Engineer: The target is YjhB, a NUDIX-family ADP-ribose pyrophosphatase from Bacillaceae.

Target sequence: MDLSIKLDGGRFNFRTAVILLDNERVLLHKNEYDEHWALPGGRVALFEETEATAVREMKEELDVDVEVERLLWFTENFFDFEGEAFHEIAAYYKVNLLSDLYKGNNIFHGKEGDRILLYQWFPIEQLRQVELYPYFLREGLKEIPTHTQFISIKD

Starting minibinder sequence: HRRSSSSRRELRERIREALSEALDELAPLIDPDDLEQIRAIFRQIGKLLLELADGGNPEEALAVAVRIVSLIIAKVERERRQ

A model of the two together, with the target as the first chain:
Amino acid sequence: MDLSIKLDGGRFNFRTAVILLDNERVLLHKNEYDEHWALPGGRVALFEETEATAVREMKEELDVDVEVERLLWFTENFFDFEGEAFHEIAAYYKVNLLSDLYKGNNIFHGKEGDRILLYQWFPIEQLRQVELYPYFLREGLKEIPTHTQFISIKD
Amino acid sequence: HRRSSSSRRELRERIREALSEALDELAPLIDPDDLEQIRAIFRQIGKLLLELADGGNPEEALAVAVRIVSLIIAKVERERRQ
């Protein structure tokens, strides 16, 4: 069961996002027909620690083992999607790769259930030219914070 | 502003207290079947807030805690009224 609750005509979500870096590049994904890129991750499950969510999602989507290094960002976001109002809390974890993963320049595949997910490595210096959301990541990934920061997202 | 570990410990404890007090206020207003999920949400938010407090600005972490808790309480009260 995900930590996703209907409240006051809207929905509260709790998500974890994964920051995996390699050679000045960051790993991003999207659903096959989406126009926007995002960090890998997913909703936190009931009785699951947020660090465990990061590890579980990478295993489920890419069959890759990671370990959590530390929390970089903690965010709050309010947005509308498909006619529903969302209040979303998200934890952004820097992770380290423990098993093999494709590191070339091509798009490669992961999965979410029966859906194909598109994955690609993006040069951090070029993120302003990428449709990456939330927007703060385009500059934030250029200077990884040394201490956890809170961001109220105003996209 | 103090930079001692004692002051930081006090602010961390205040964060825990704010979350605990909010849950005590919410518990009688929530369907028992939903309470476990809300407790889990507060526990996870609390952990993130403590990481924020440890990372450099405990006073900001407390302010964020109070705001998020107040927003959730308000939403629960509005839903109870229909």

Analyst: All structures and effects described here come from computation, not from experiment.

Engineer: What does Ile45Ser do in the binder's second helix?

Analyst: Predicted affinity is higher. Serine keeps isoleucine's contact with target Phe14. Elsewhere, binder Gln44 gains contact with target Glu49 and binder Glu60 with target Phe150, while binder Lys47 loses its salt bridge to target Glu51. The smaller side chain may let the helices settle differently. Ser45 joins the parent sequence, the best design so far.

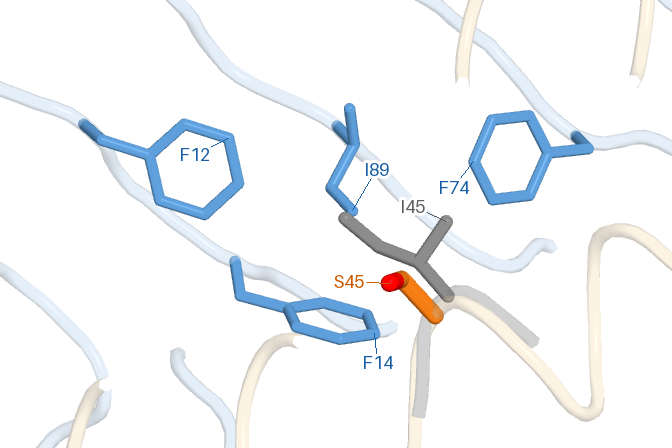
Ile45Ser, with the old side chain gray, the new one orange, and target Phe12, Phe14, Phe74 and Ile89 blue. These views use one predicted model apiece and draw its polar contacts as dashes; the text counts only contacts that most of the models share.

Engineer: And Glu51Gln, along the same helix?

Analyst: It ranks lower than the parent sequence. Both side chains lie against target Leu71, so the mutation removes a charge without changing partners. The contacts don't explain the drop.

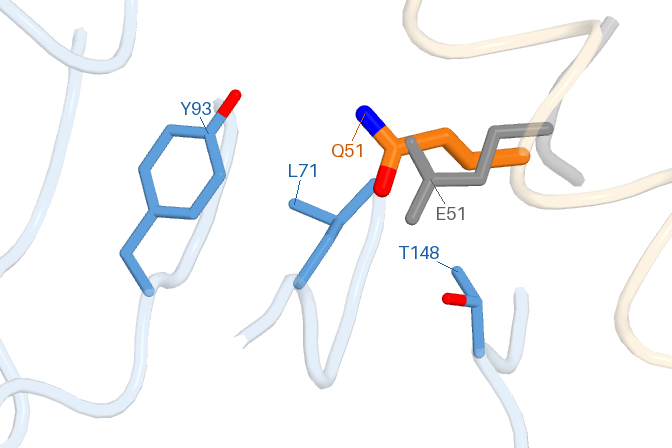
Glu51Gln with target Leu71, Tyr93 and Thr148.

Engineer: How does Glu60Asn fare in the binder's third helix?

Analyst: It is predicted to be very harmful. Glutamate rests against target Phe150, whereas the asparagine variant has no reliably modelled binding arrangement. A shorter, neutral side chain may be a poor substitute, but there are no new contacts to judge by.

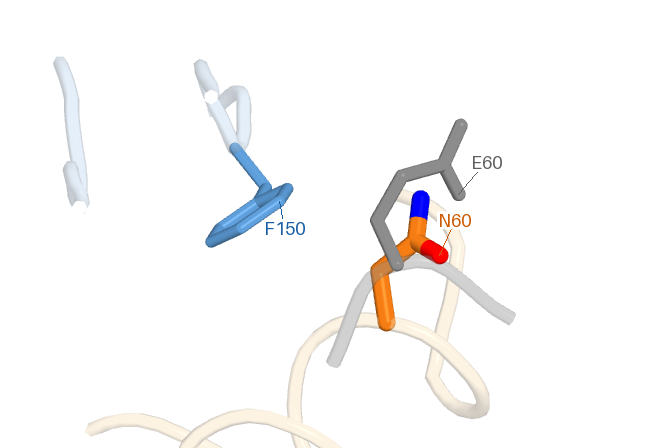
Glu60Asn with target Phe150.

Engineer: What about Val64Ala, a turn further along?

Analyst: Predicted affinity is much lower. Valine touches target Phe74, Glu76 and Phe150, and alanine retains only Phe150. Trimming the side chain probably leaves this largely aromatic patch underfilled, despite new contacts elsewhere.

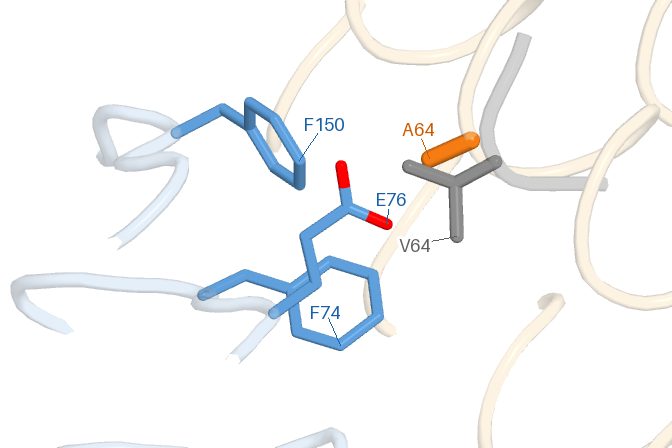
Val64Ala with target Phe74, Glu76 and Phe150.

Engineer: Back in the second helix, what happens with Leu52Met?

Analyst: That is predicted to destabilize the complex greatly. Leucine nestles against target Phe74, Thr148, Gln149 and Phe150, while methionine holds only the phenylalanines. Both are hydrophobic, so leucine's branched shape seems to be what suits the site.

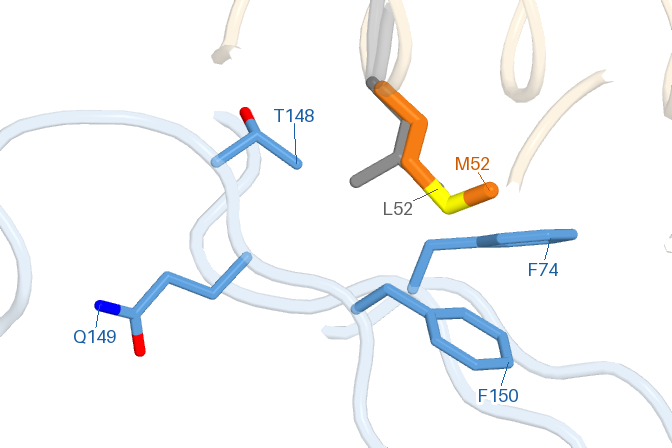
Leu52Met with target Phe74, Thr148, Gln149 and Phe150.

Engineer: What does the binder mutation Glu60Ser do?

Analyst: It makes a far poorer predicted binder. The contact with target Phe150 disappears, and serine finds no lasting partner. Together with the asparagine result, this suggests that glutamate's reach matters, though its charge could too.

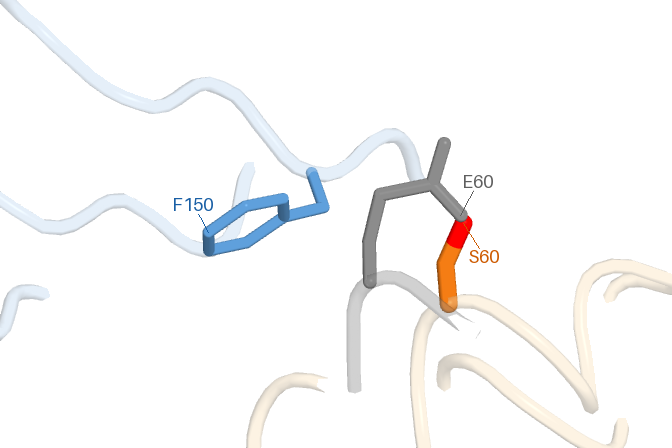
Glu60Ser with target Phe150.

Engineer: And Val64Ile in the binder?

Analyst: This ranks far lower. Isoleucine keeps target Phe74 and Phe150 but loses Glu76, and binder Ser45 comes away from target Phe14. Since both a smaller and a larger residue do badly, the space appears closely matched to valine.

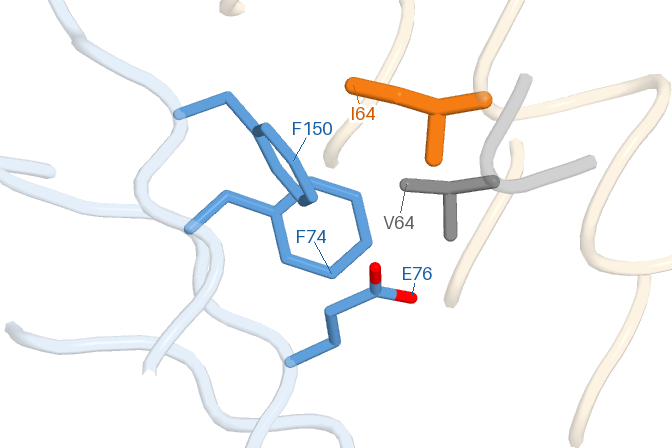
Val64Ile with target Phe74, Glu76 and Phe150.

Engineer: What comes of Leu49Glu in the binder's second helix?

Analyst: Predicted affinity is sharply lower. Leucine sits against target Phe74, but with glutamate the placement of the binder becomes uncertain. Burying a charge against that nonpolar ring would probably be costly.

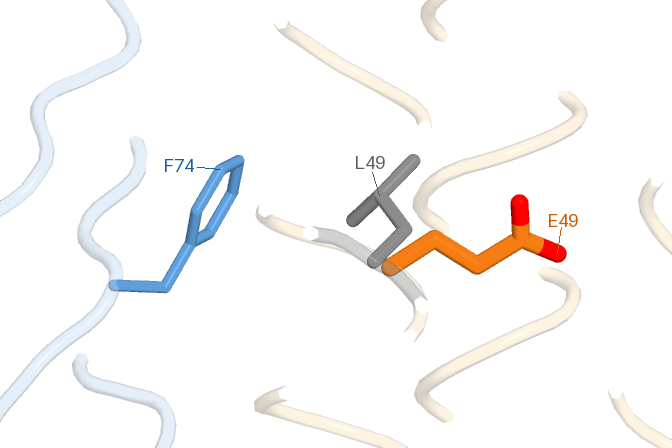
Leu49Glu laid onto the parent sequence's pose, with target Phe74.

Engineer: And the opposite charge, Leu49Arg?

Analyst: It is predicted to be very harmful as well. Again, no dependable arrangement emerges for the complex. With either charge faring badly, leucine's close nonpolar fit against target Phe74 is the likely requirement.

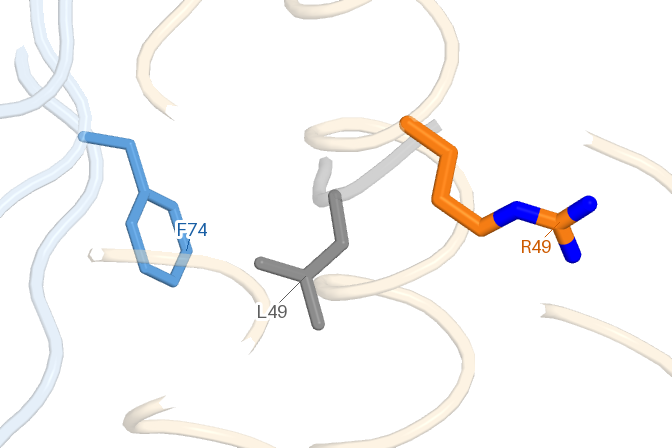
Leu49Arg laid onto the parent sequence's pose, with target Phe74.

Engineer: How about Gln44Leu in that helix?

Analyst: The result is a better predicted binder. Glutamine touches target Phe14 and Glu49, and forms hydrogen bonds to Glu49 and the backbone of target Glu48. Leucine gives up those bonds but stays against Phe14 and Glu49, while binder Leu71 gains contact with target Phe12. Nonpolar packing beside Phe14 seems worth more than the lost bonds. The parent sequence now carries Leu44 and Ser45.

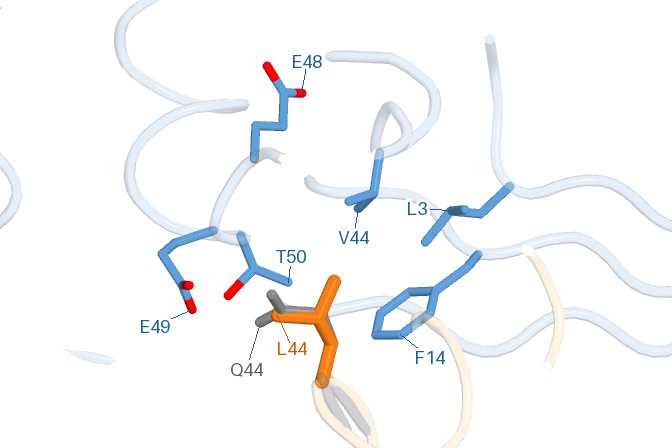
Gln44Leu with target Leu3, Phe14, Val44, Glu48, Glu49 and Thr50.

Engineer: What does Ile72Leu do in the binder's third helix?

Analyst: It is predicted to destabilize the complex severely. Isoleucine only grazes target Ile5, and leucine has no persistent target contact. That small loss hardly explains the outcome, but binder Ser45 also leaves target Phe14, binder Leu52 leaves target Phe74, and binder Arg78 loses its salt bridge to target Asp8. The altered shape may shift how the helices sit.

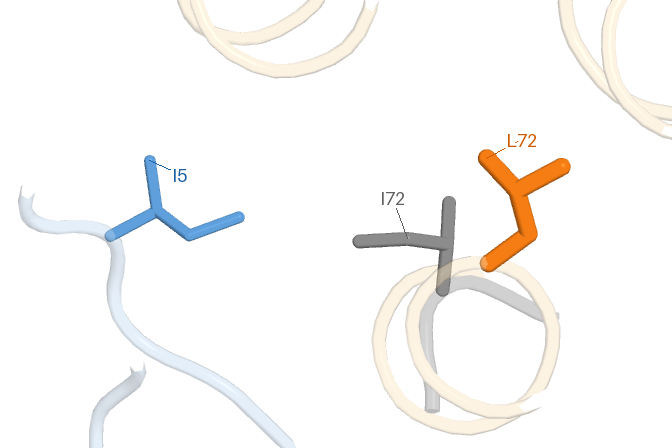
Ile72Leu with target Ile5.

Engineer: How does Val64Ala behave in this parent sequence?

Analyst: Predicted affinity is lower, though the drop is milder than before. Valine here touches target Phe74 and Phe150, and alanine again loses Phe74. Binder Glu51 gains a backbone hydrogen bond with target Thr148, but the rearrangements apparently don't make up for the missing bulk.

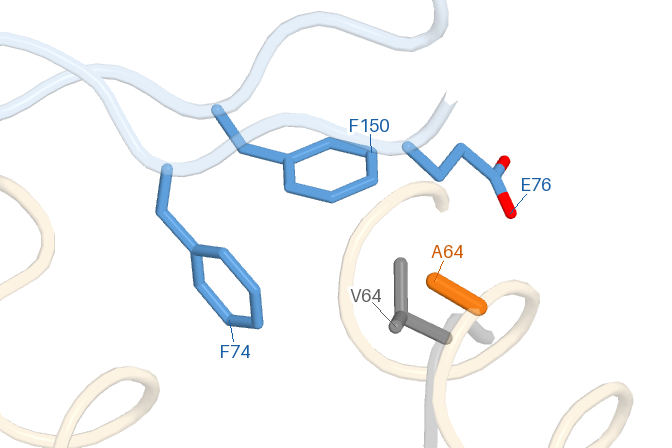
Val64Ala with target Phe74, Glu76 and Phe150.

Engineer: What about Gln37Lys, early in the binder's second helix?

Analyst: It ranks lower. Glutamine lies along target Met1, Leu3 and Ile5 and hydrogen-bonds to the backbone of Asp2 and Ser4. Lysine preserves everything there except the Asp2 bond. An amide can both donate and accept hydrogen bonds, which may suit this stretch of backbone better than lysine, which only donates.

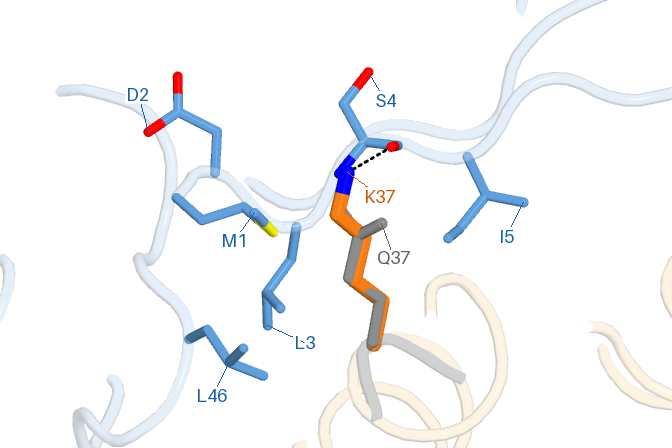
Gln37Lys with target Met1, Asp2, Leu3, Ser4, Ile5 and Leu46.

Engineer: And Glu51Gln, with Leu44 now in the binder?

Analyst: This time it is predicted to be harmless, ranking about level, and the parent sequence stays as it is. Either residue touches target Leu71. Any advantage of the charge seems to depend on the rest of the binder.

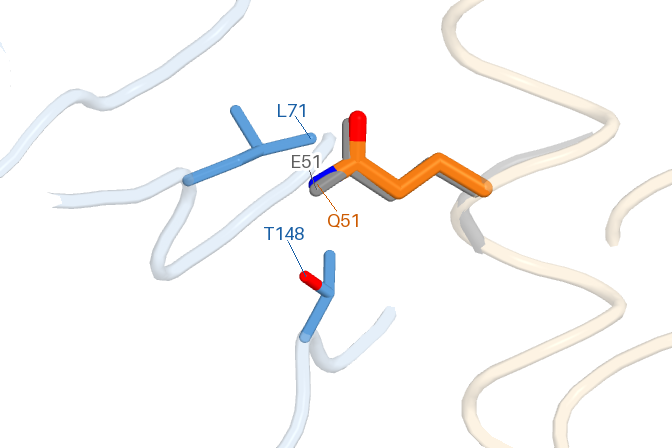
Glu51Gln with target Leu71 and Thr148.

Engineer: What happens with Glu79Thr, near the end of the binder's third helix?

Analyst: Predicted affinity is far lower. Glutamate has no stable target partner in this parent sequence, and threonine just brushes target Asp8, so the local contacts give no explanation. Farther away, binder Ile41, Ser45 and Leu52 lose target Leu3, Phe14 and Phe74, respectively. Threonine is less suited to helices, which might have an indirect effect.

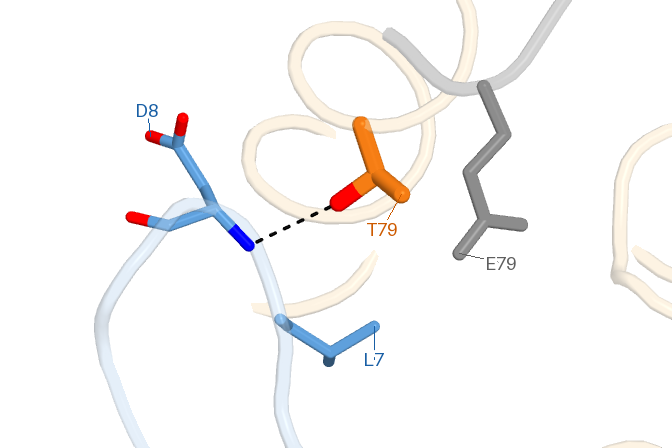
Glu79Thr with target Leu7 and Asp8.

Engineer: How does Gln37Met fare in the binder?

Analyst: It gives a poorer predicted binder. Methionine touches target Asp2, Leu3 and Ile5, but loses Met1 and glutamine's hydrogen bonds to the target backbone. As with lysine, a long side chain alone doesn't seem to replace the amide.

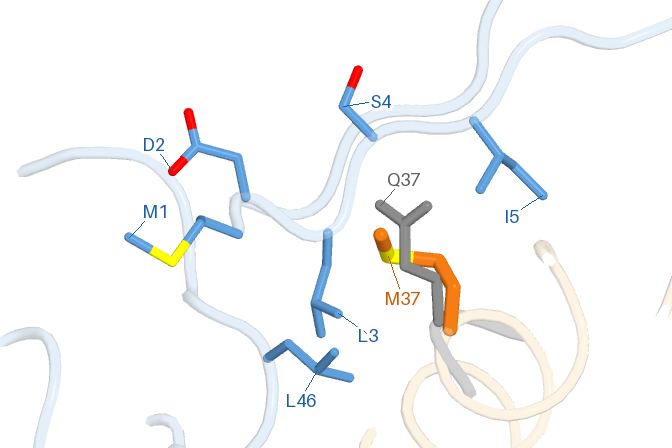
Gln37Met with target Met1, Asp2, Leu3, Ser4, Ile5 and Leu46.

Engineer: And the binder mutation Leu49Val?

Analyst: It is predicted to be harmful, though less so than the charged replacements were in the earlier parent sequence. Valine still meets target Phe74, but among other shifts, binder Ser45 loses target Phe14 and binder Gln37 loses its bond to target Asp2. Nonpolar character probably preserves the local contact, while leucine's length gives the better fit.

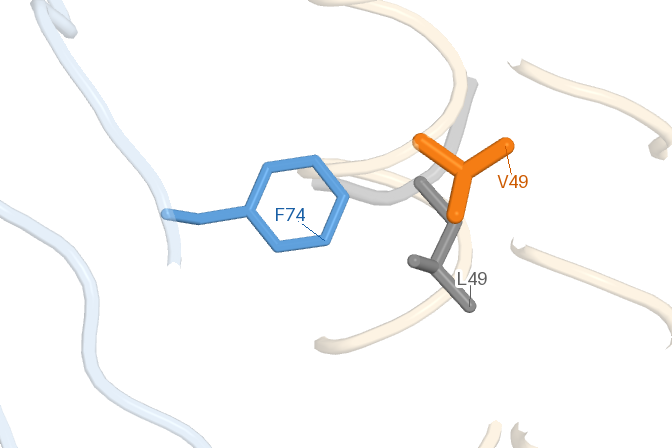
Leu49Val with target Phe74.

Engineer: Which design comes out best overall?

Analyst: The one carrying Ile45Ser and Gln44Leu. It ranks higher than the starting design, and its interface is predicted with confidence.

Final sequence: HRRSSSSRRELRERIREALSEALDELAPLIDPDDLEQIRAIFRLSGKLLLELADGGNPEEALAVAVRIVSLIIAKVERERRQ

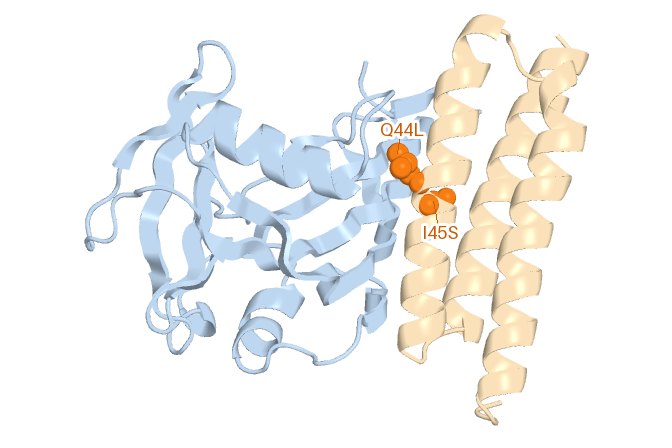
The final complex, with the target pale blue, the binder pale orange and the side chains that differ from the start as orange spheres.

Engineer: So what does this target want from a binder?

Analyst: The predictions favor closely fitted nonpolar side chains over its aromatic surface. That means binder Leu49 against target Phe74, binder Leu52 and Val64 against Phe74 and Phe150, and binder Leu44 beside a small Ser45 at target Phe14. Binder Ile41, Leu48 and Leu71 also cover the hydrophobic surface, although no step tests them.

Around that core, the predictions favor an amide at binder position 37 for the target's N-terminal backbone, and glutamate at 60 to reach target Phe150. Untested salt bridges link binder Arg43 and Lys47 to target Glu49, binder Arg67 to target Glu76, and binder Arg78 to target Asp8. Binder position 51 accepts glutamate or glutamine once Leu44 is present.

In the binder, the predictions argue against charge or a shorter side chain at 49, methionine at 52, shortening 60, and resizing 64. They also favor keeping Ile72 and Glu79, where mutations are costly even though these residues have little or no contact with the target.